Editing a minibinder against a DUF2155 protein

The target is a DUF2155 domain-containing protein from Gymnodinialimonas ceratoperidinii.

Target sequence: MSLRALDKMLGQPMDIELSIGQTVVFGRIAIRAVECRFPTADPGGDAFALIEILDLDGRDLFTGWMIASSPALNALEHARYDVWALGCSA

Starting binder sequence: GPSKPFSKKDEEAKKLLIKLIDLLLNDPKGVTDEIFDLLSKIVKKLDKGDPKEVAELLEKLIDVVEDMNISDEVREVAIEFIRVLKKQ

Co-folded model of the target and the binder:
């Protein structure tokens, strides 16, 4: 799973590659790649990424499917952090 | 964030689409190329503000899932989504 994370206070986006089941700590959030689905006929066409985002106290900030072709549809609503799905790793 | 606030109707339609994606993609029977293609088209057409084409794609989705023995909630959510789109 390829995703982009931004700390809006620092202003620099970071592109992150995760294996399915892997968690990364980004600033004050933990981002877990739960599942990544894509059509087998067109693997680069779109991607549906299931992402879990917790704060460092284990509270759920976001759990849901993000769609690489429409990042605004199901965005993380957070004052400091943005997270977007970019695609599945082939 | 990637967006400004949406209208109340746009928010309702987006919530129904997110629900539909969740129901289909969390069910192993919903993980087919045809389902992914339809969902991707629905997402893109909703972003472009084409509610008639979104409704047509949702009707096709209902037909596709009818024979798959997926949760009745998928059909109910898709019908509600079409109803919301037709109010516009």
């Amino acid at each position: 799973m390829s995703l982009r994370a931004l700390d809006k206070m620092l202003g620099q986006p970071m592109d992150i590659e995760l294996s399915i089941g892997q968690t990364v700590v980004f600033g004050r959030i933990a981002i877990r790649a739960v599942e990544c689905r894509f059509p087998t006929a067109d693997p680069g066409g779109d991607a549906f990424a299931l992402i879990e985002i917790l704060d460092l106290d284990g509270r759920d900030l976001f759990t849901g499917w993000m769609i690489a072709s429409s990042p605004a549809l199901n965005a993380l609503e957070h004052a400091r952090y943005d997270v977007w799905a970019l695609g599945c790793s082939a | 964030g990637p967006s400004k606030p949406f209208s109340k109707k746009d928010e309702e339609a987006k919530k129904l689409l997110i629900k539909l994606i969740d129901l289909l993609l969390n069910d192993p029977k919903g993980v087919t190329d045809e389902i992914f293609d339809l969902l991707s088209k629905i997402v893109k057409k909703l972003d472009k503000g084409d509610p008639k084409e979104v409704a047509e794609l949702l009707e096709k989705l209902i037909d596709v899932v009818e024979d798959m023995n997926i949760s009745d909630e998928v059909r109910e959510v898709a019908i509600e989504f079409i109803r919301v789109l037709k109010k516009q």

All structures here, and the effects of every sequence change, are computed predictions rather than measurements.

The first mutant combines L25E and D33N, and binding is predicted to deteriorate sharply versus the starting sequence. In the binder, L25 in helix 1 rests on the target's F48 and W65, while D33 in helix 2 hydrogen-bonds to target T40 and the backbone of A41. The mutant has no reliable bound pose. A charge against two aromatic rings is a plausible cause, though the edits cannot be separated.

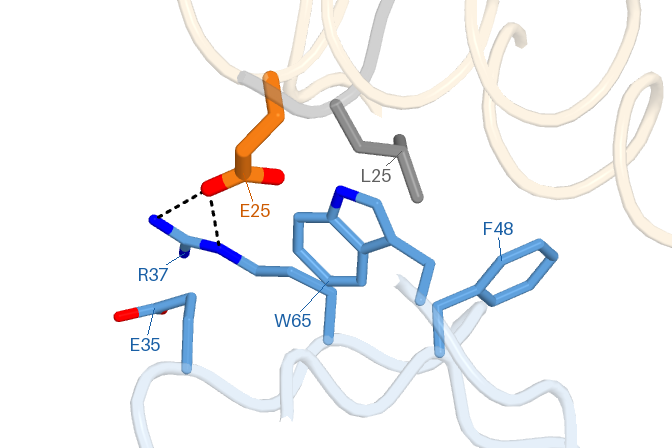
L25E near target F48 and W65, with the old side chain in gray, the new one in orange and target residues in blue. Dashes in these pictures mark polar contacts in a single prediction; some don't hold up in repeat predictions, and the text doesn't count them.

With L25Y and F36Y, predicted affinity is greatly reduced, again with no dependable pose. The binder's F36, in helix 2, lies against target R37, F38, P39 and F48. Both edits bring a hydroxyl into largely nonpolar surroundings, where it may lack room or a partner.

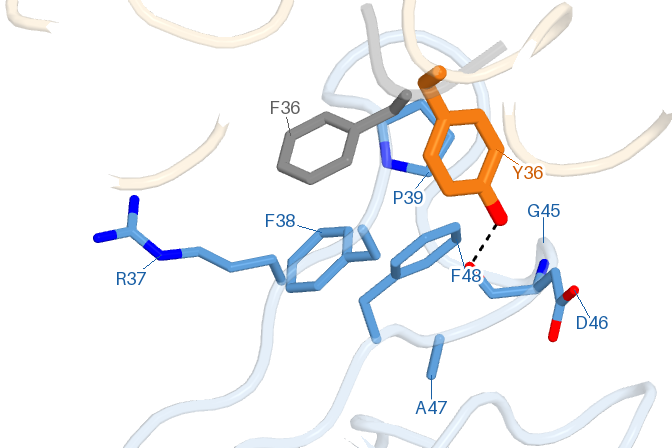
F36Y with target R37, F38, P39 and F48.

The expected effect of K14M on affinity is detrimental. The lysine, in helix 1, leans on target L73. Methionine might seem a natural neighbor for leucine, but the complex becomes uncertain, suggesting that the charged, hydrogen-bonding tip matters.

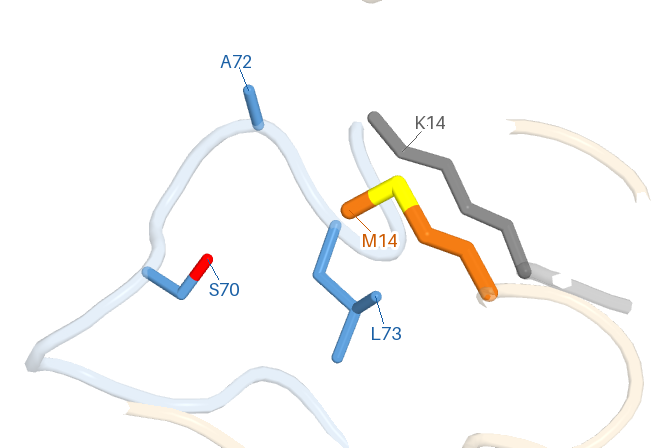
K14M beside target S70, A72 and L73.

For K14R with D37Y, the prediction is stronger binding. R14 keeps the contact with target L73 and adds a hydrogen bond to its backbone. In helix 2, D37 had no consistent partner, whereas Y37 meets target P39, and the binder's P2 also reaches target P71. Either edit could explain the gain, and both enter the parent sequence, the best design so far.

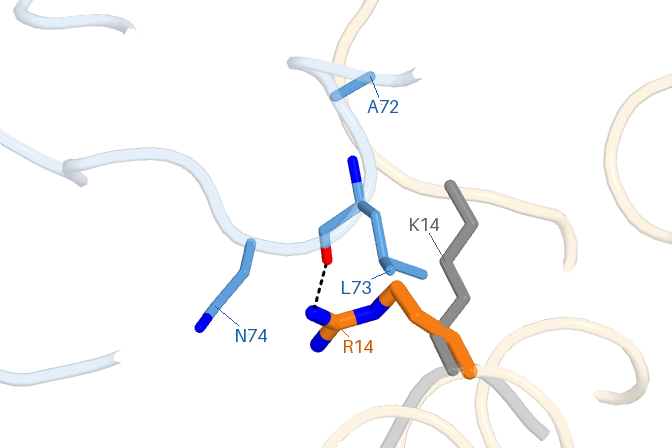
K14R beside target A72, L73 and N74.

With F6D and D33Y, modelled binding deteriorates versus the new parent sequence. F6, in a binder loop, loses its contact with target L73 on becoming aspartate. Y33 touches target P39 but makes none of the aspartate's hydrogen bonds, and the binder's Y37 leaves P39. The mutant seems to pay for both a nonpolar contact and a polar anchor.

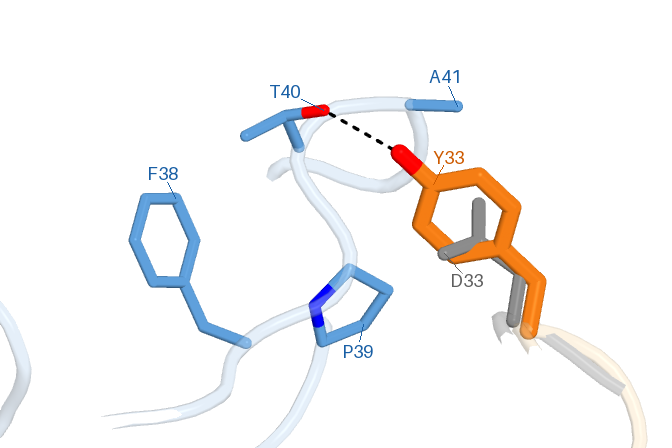
D33Y near target P39, T40 and A41.

After L25F and F36V, predicted affinity is improved. F25 keeps target F48 and W65 and extends to R37, which the smaller V36 gives up while retaining F38, P39 and F48. The binder's V43 gains target I67, and its K44 gains S69 and the backbone of G45, although the P2 contact and a hydrogen bond from binder N26 to target W65 disappear. Moving the ring from one helix to the other may seat the binder better. Both edits are carried forward.

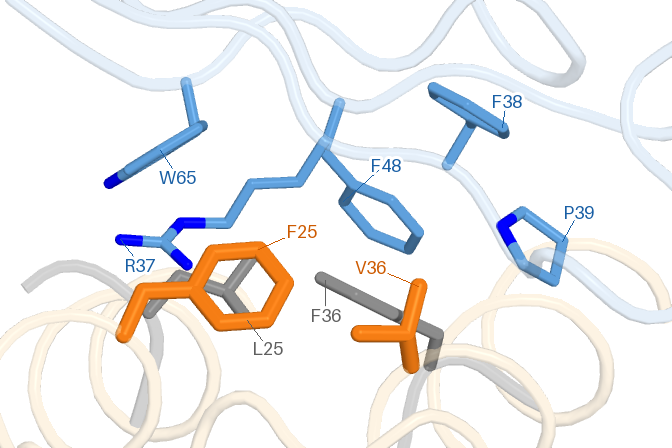
F36V and L25F with target R37, F38, P39, F48 and W65.

The computed effect of V43Y on affinity is strongly detrimental. The valine, in helix 2, sits against target I67 and L73, and with tyrosine no convincing complex forms. The space probably suits a small aliphatic side chain better than a large ring.

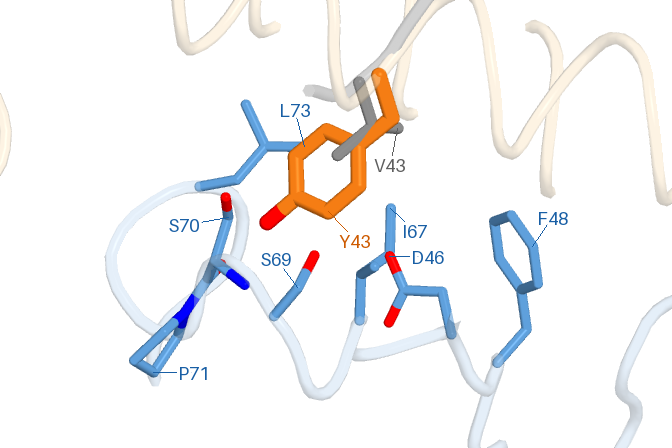
V43Y among target F48, I67, S69, S70 and L73.

For V36R with Y37H, predicted binding is much weaker than for the parent sequence, and the pose is unreliable. Arginine puts a long, charged side chain where valine met target F38, P39 and F48, close to the target's own positive R37. That seems a poor match, but replacing the tyrosine on target P39 may also contribute.

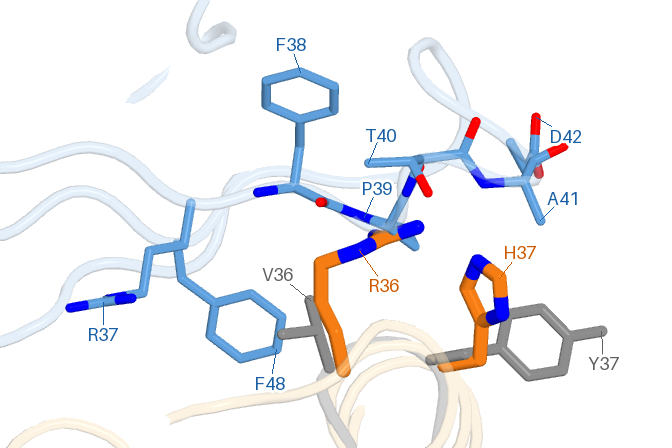
V36R and Y37H, laid onto the earlier design's pose, near target R37, F38, P39 and F48.

With V36L and V43H, binding is expected to deteriorate substantially. L36 regains target R37, and H43 trades target L73 for hydrogen bonds to D46, S69 and S70. Meanwhile, binder L17 loses target L73, Y37 loses P39, and S40 shifts its hydrogen bond to the backbone of target D46. The new polar contacts apparently fail to make up for the disturbed fit.

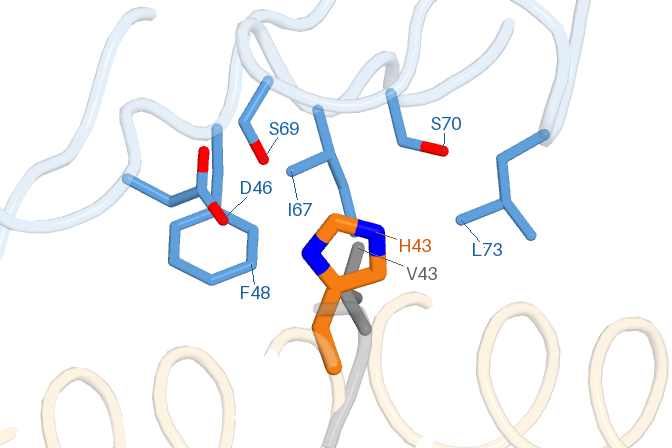
V43H with target D46, I67, S69, S70 and L73.

After L17F, modelled affinity is greatly reduced. This helix 1 position touches target L73 with either side chain, but the changes appear in helix 2. There V43 gains target F48, while S40 loses target D46 and K44 loses its hydrogen bond to G45. The larger ring may nudge the binder out of position.

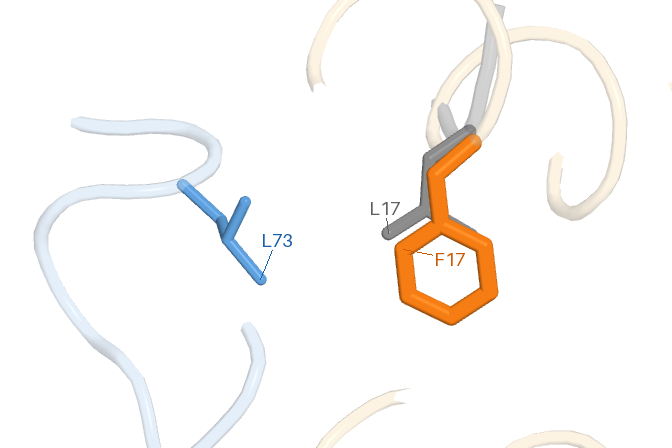
L17F against target L73.

The predicted effect of R14Y with V31A is strongly detrimental. Y14 still touches target L73 but cannot match the arginine's hydrogen bond, and A31, in the loop between helices, still touches target R37. Binder F6 loses target A72, L17 loses L73, and S40 loses its hydrogen bond to D46. This fits a preference for a basic residue at 14, though V31A may share the blame.

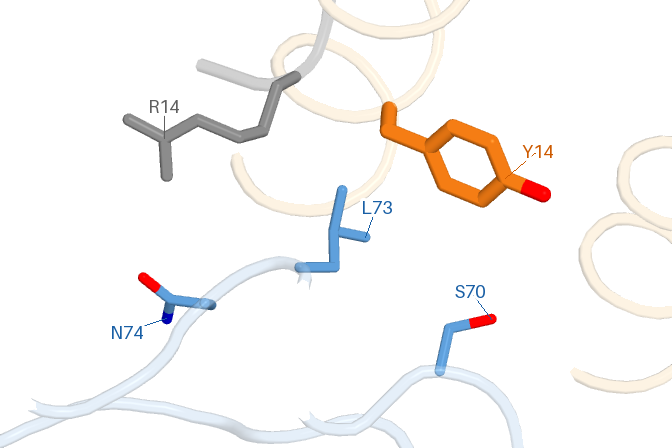
R14Y beside target S70, L73 and N74.

For K44R with L46I, both in helix 2, computed binding is markedly weakened. R44 keeps the hydrogen bond to target G45 but loses the lysine's packing against D46 and S69. Binder position 46 has no lasting target contact either way. Isoleucine could disturb the helix, but the contacts alone do not explain so large a drop.

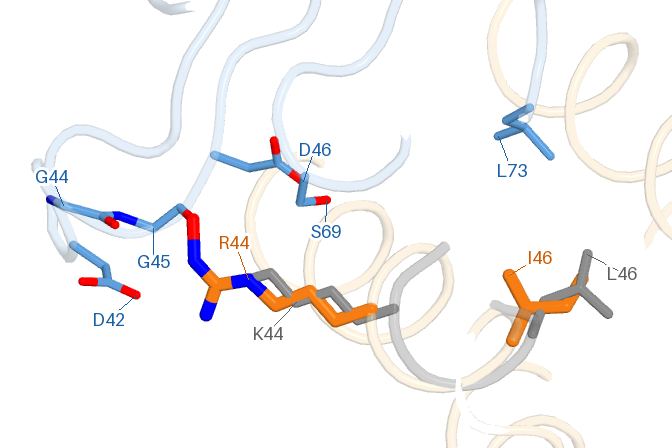
K44R and L46I with target G45, D46, S69 and L73.

With D33Q, binding is predicted to improve over the parent sequence. Glutamine keeps the hydrogen bonds to target T40, adds one to the backbone of F38 and lies against P39, which binder Y37 no longer touches. Its longer reach and an amide that both donates and accepts probably suit this loop's exposed backbone. Q33 joins the parent sequence.

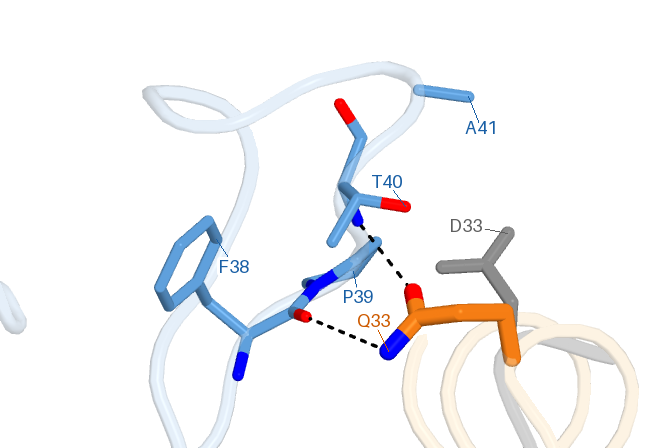
D33Q along target F38, P39, T40 and A41.

After F25N and Q33W, expected affinity is sharply reduced, and no trustworthy pose remains. Asparagine removes the ring that covered target R37, F48 and W65, while tryptophan is unlikely to reproduce the glutamine's bonds to target F38 and T40. Either loss could be responsible.

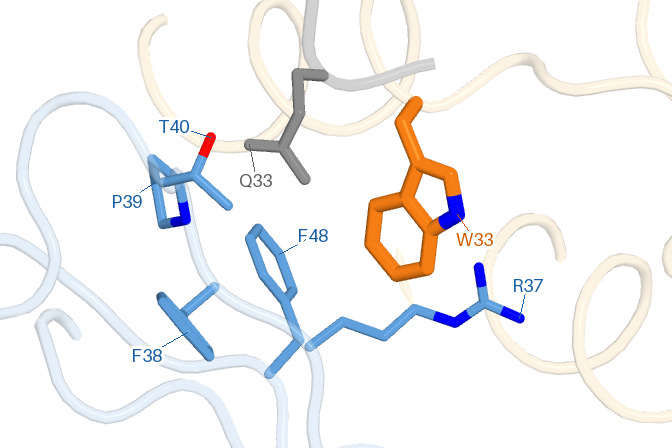
Q33W, laid onto the earlier design's pose, near target F38, P39 and T40.

The modelled effect of I21V with D47K is strongly detrimental. In helix 1, the shorter V21 keeps target F48 and W65 but no longer reaches I67. In helix 2, K47 bonds to the backbone of target S69 instead of to S70. Binder L17 gains target I67 and Y37 regains P39, but I18 loses L73 and S40 loses D46, suggesting a shifted, poorer fit.

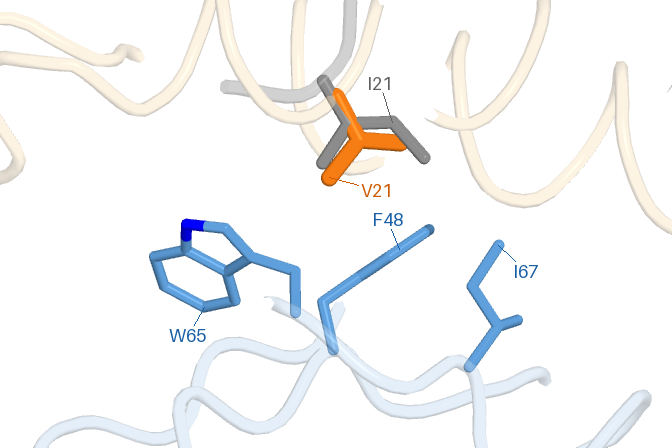
I21V with target F48, W65 and I67.

For V43I with K44R, predicted binding is far weaker, with no credible pose. Isoleucine adds just one carbon against target I67 and L73, and arginine replaces the lysine at target G45, D46 and S69. Every earlier change at either position also fared badly, so both remain suspects.

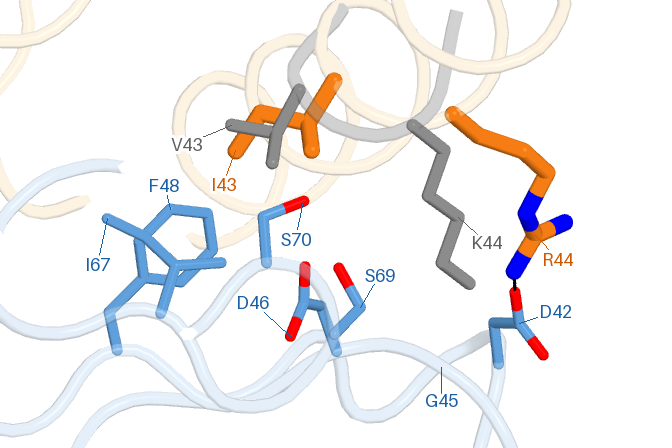
V43I and K44R near target G45, D46, I67 and S69.

The best design overall carries K14R, L25F, D33Q, F36V and D37Y. It has a confidently modelled interface and is predicted to bind far better than the starting sequence.

Final binder sequence: GPSKPFSKKDEEARKLLIKLIDLLFNDPKGVTQEIVYLLSKIVKKLDKGDPKEVAELLEKLIDVVEDMNISDEVREVAIEFIRVLKKQ

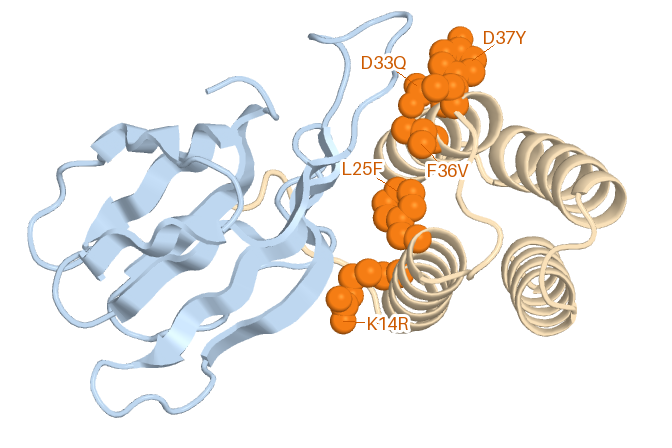
The final complex, with the target in pale blue, the binder in pale orange and side chains that differ from the start as orange spheres.

The predictions favor a closely fitted nonpolar center over the target's F48, W65 and I67, supplied by binder I21, F25, V36, L39 and V43. Phenylalanine at 25 works in partnership with valine at 36, and 43 does best as valine. Around target L73, they favor the nonpolar F6, L17 and I18, with arginine at 14 reaching the backbone.

At the edges, the predictions favor specific hydrogen bonds: binder Q33 to target F38 and T40, S40 to D46, K44 to G45, and D47 to S70. They argue against rings at 17 and 43 and, less firmly because those edits came in pairs, against polar groups at 25 and 36, aromatics at 14 and 33, and arginine at 44. Avoid, too, edits that pull binder S40 off the side chain of target D46, a loss shared by several mutants with much weaker predicted binding.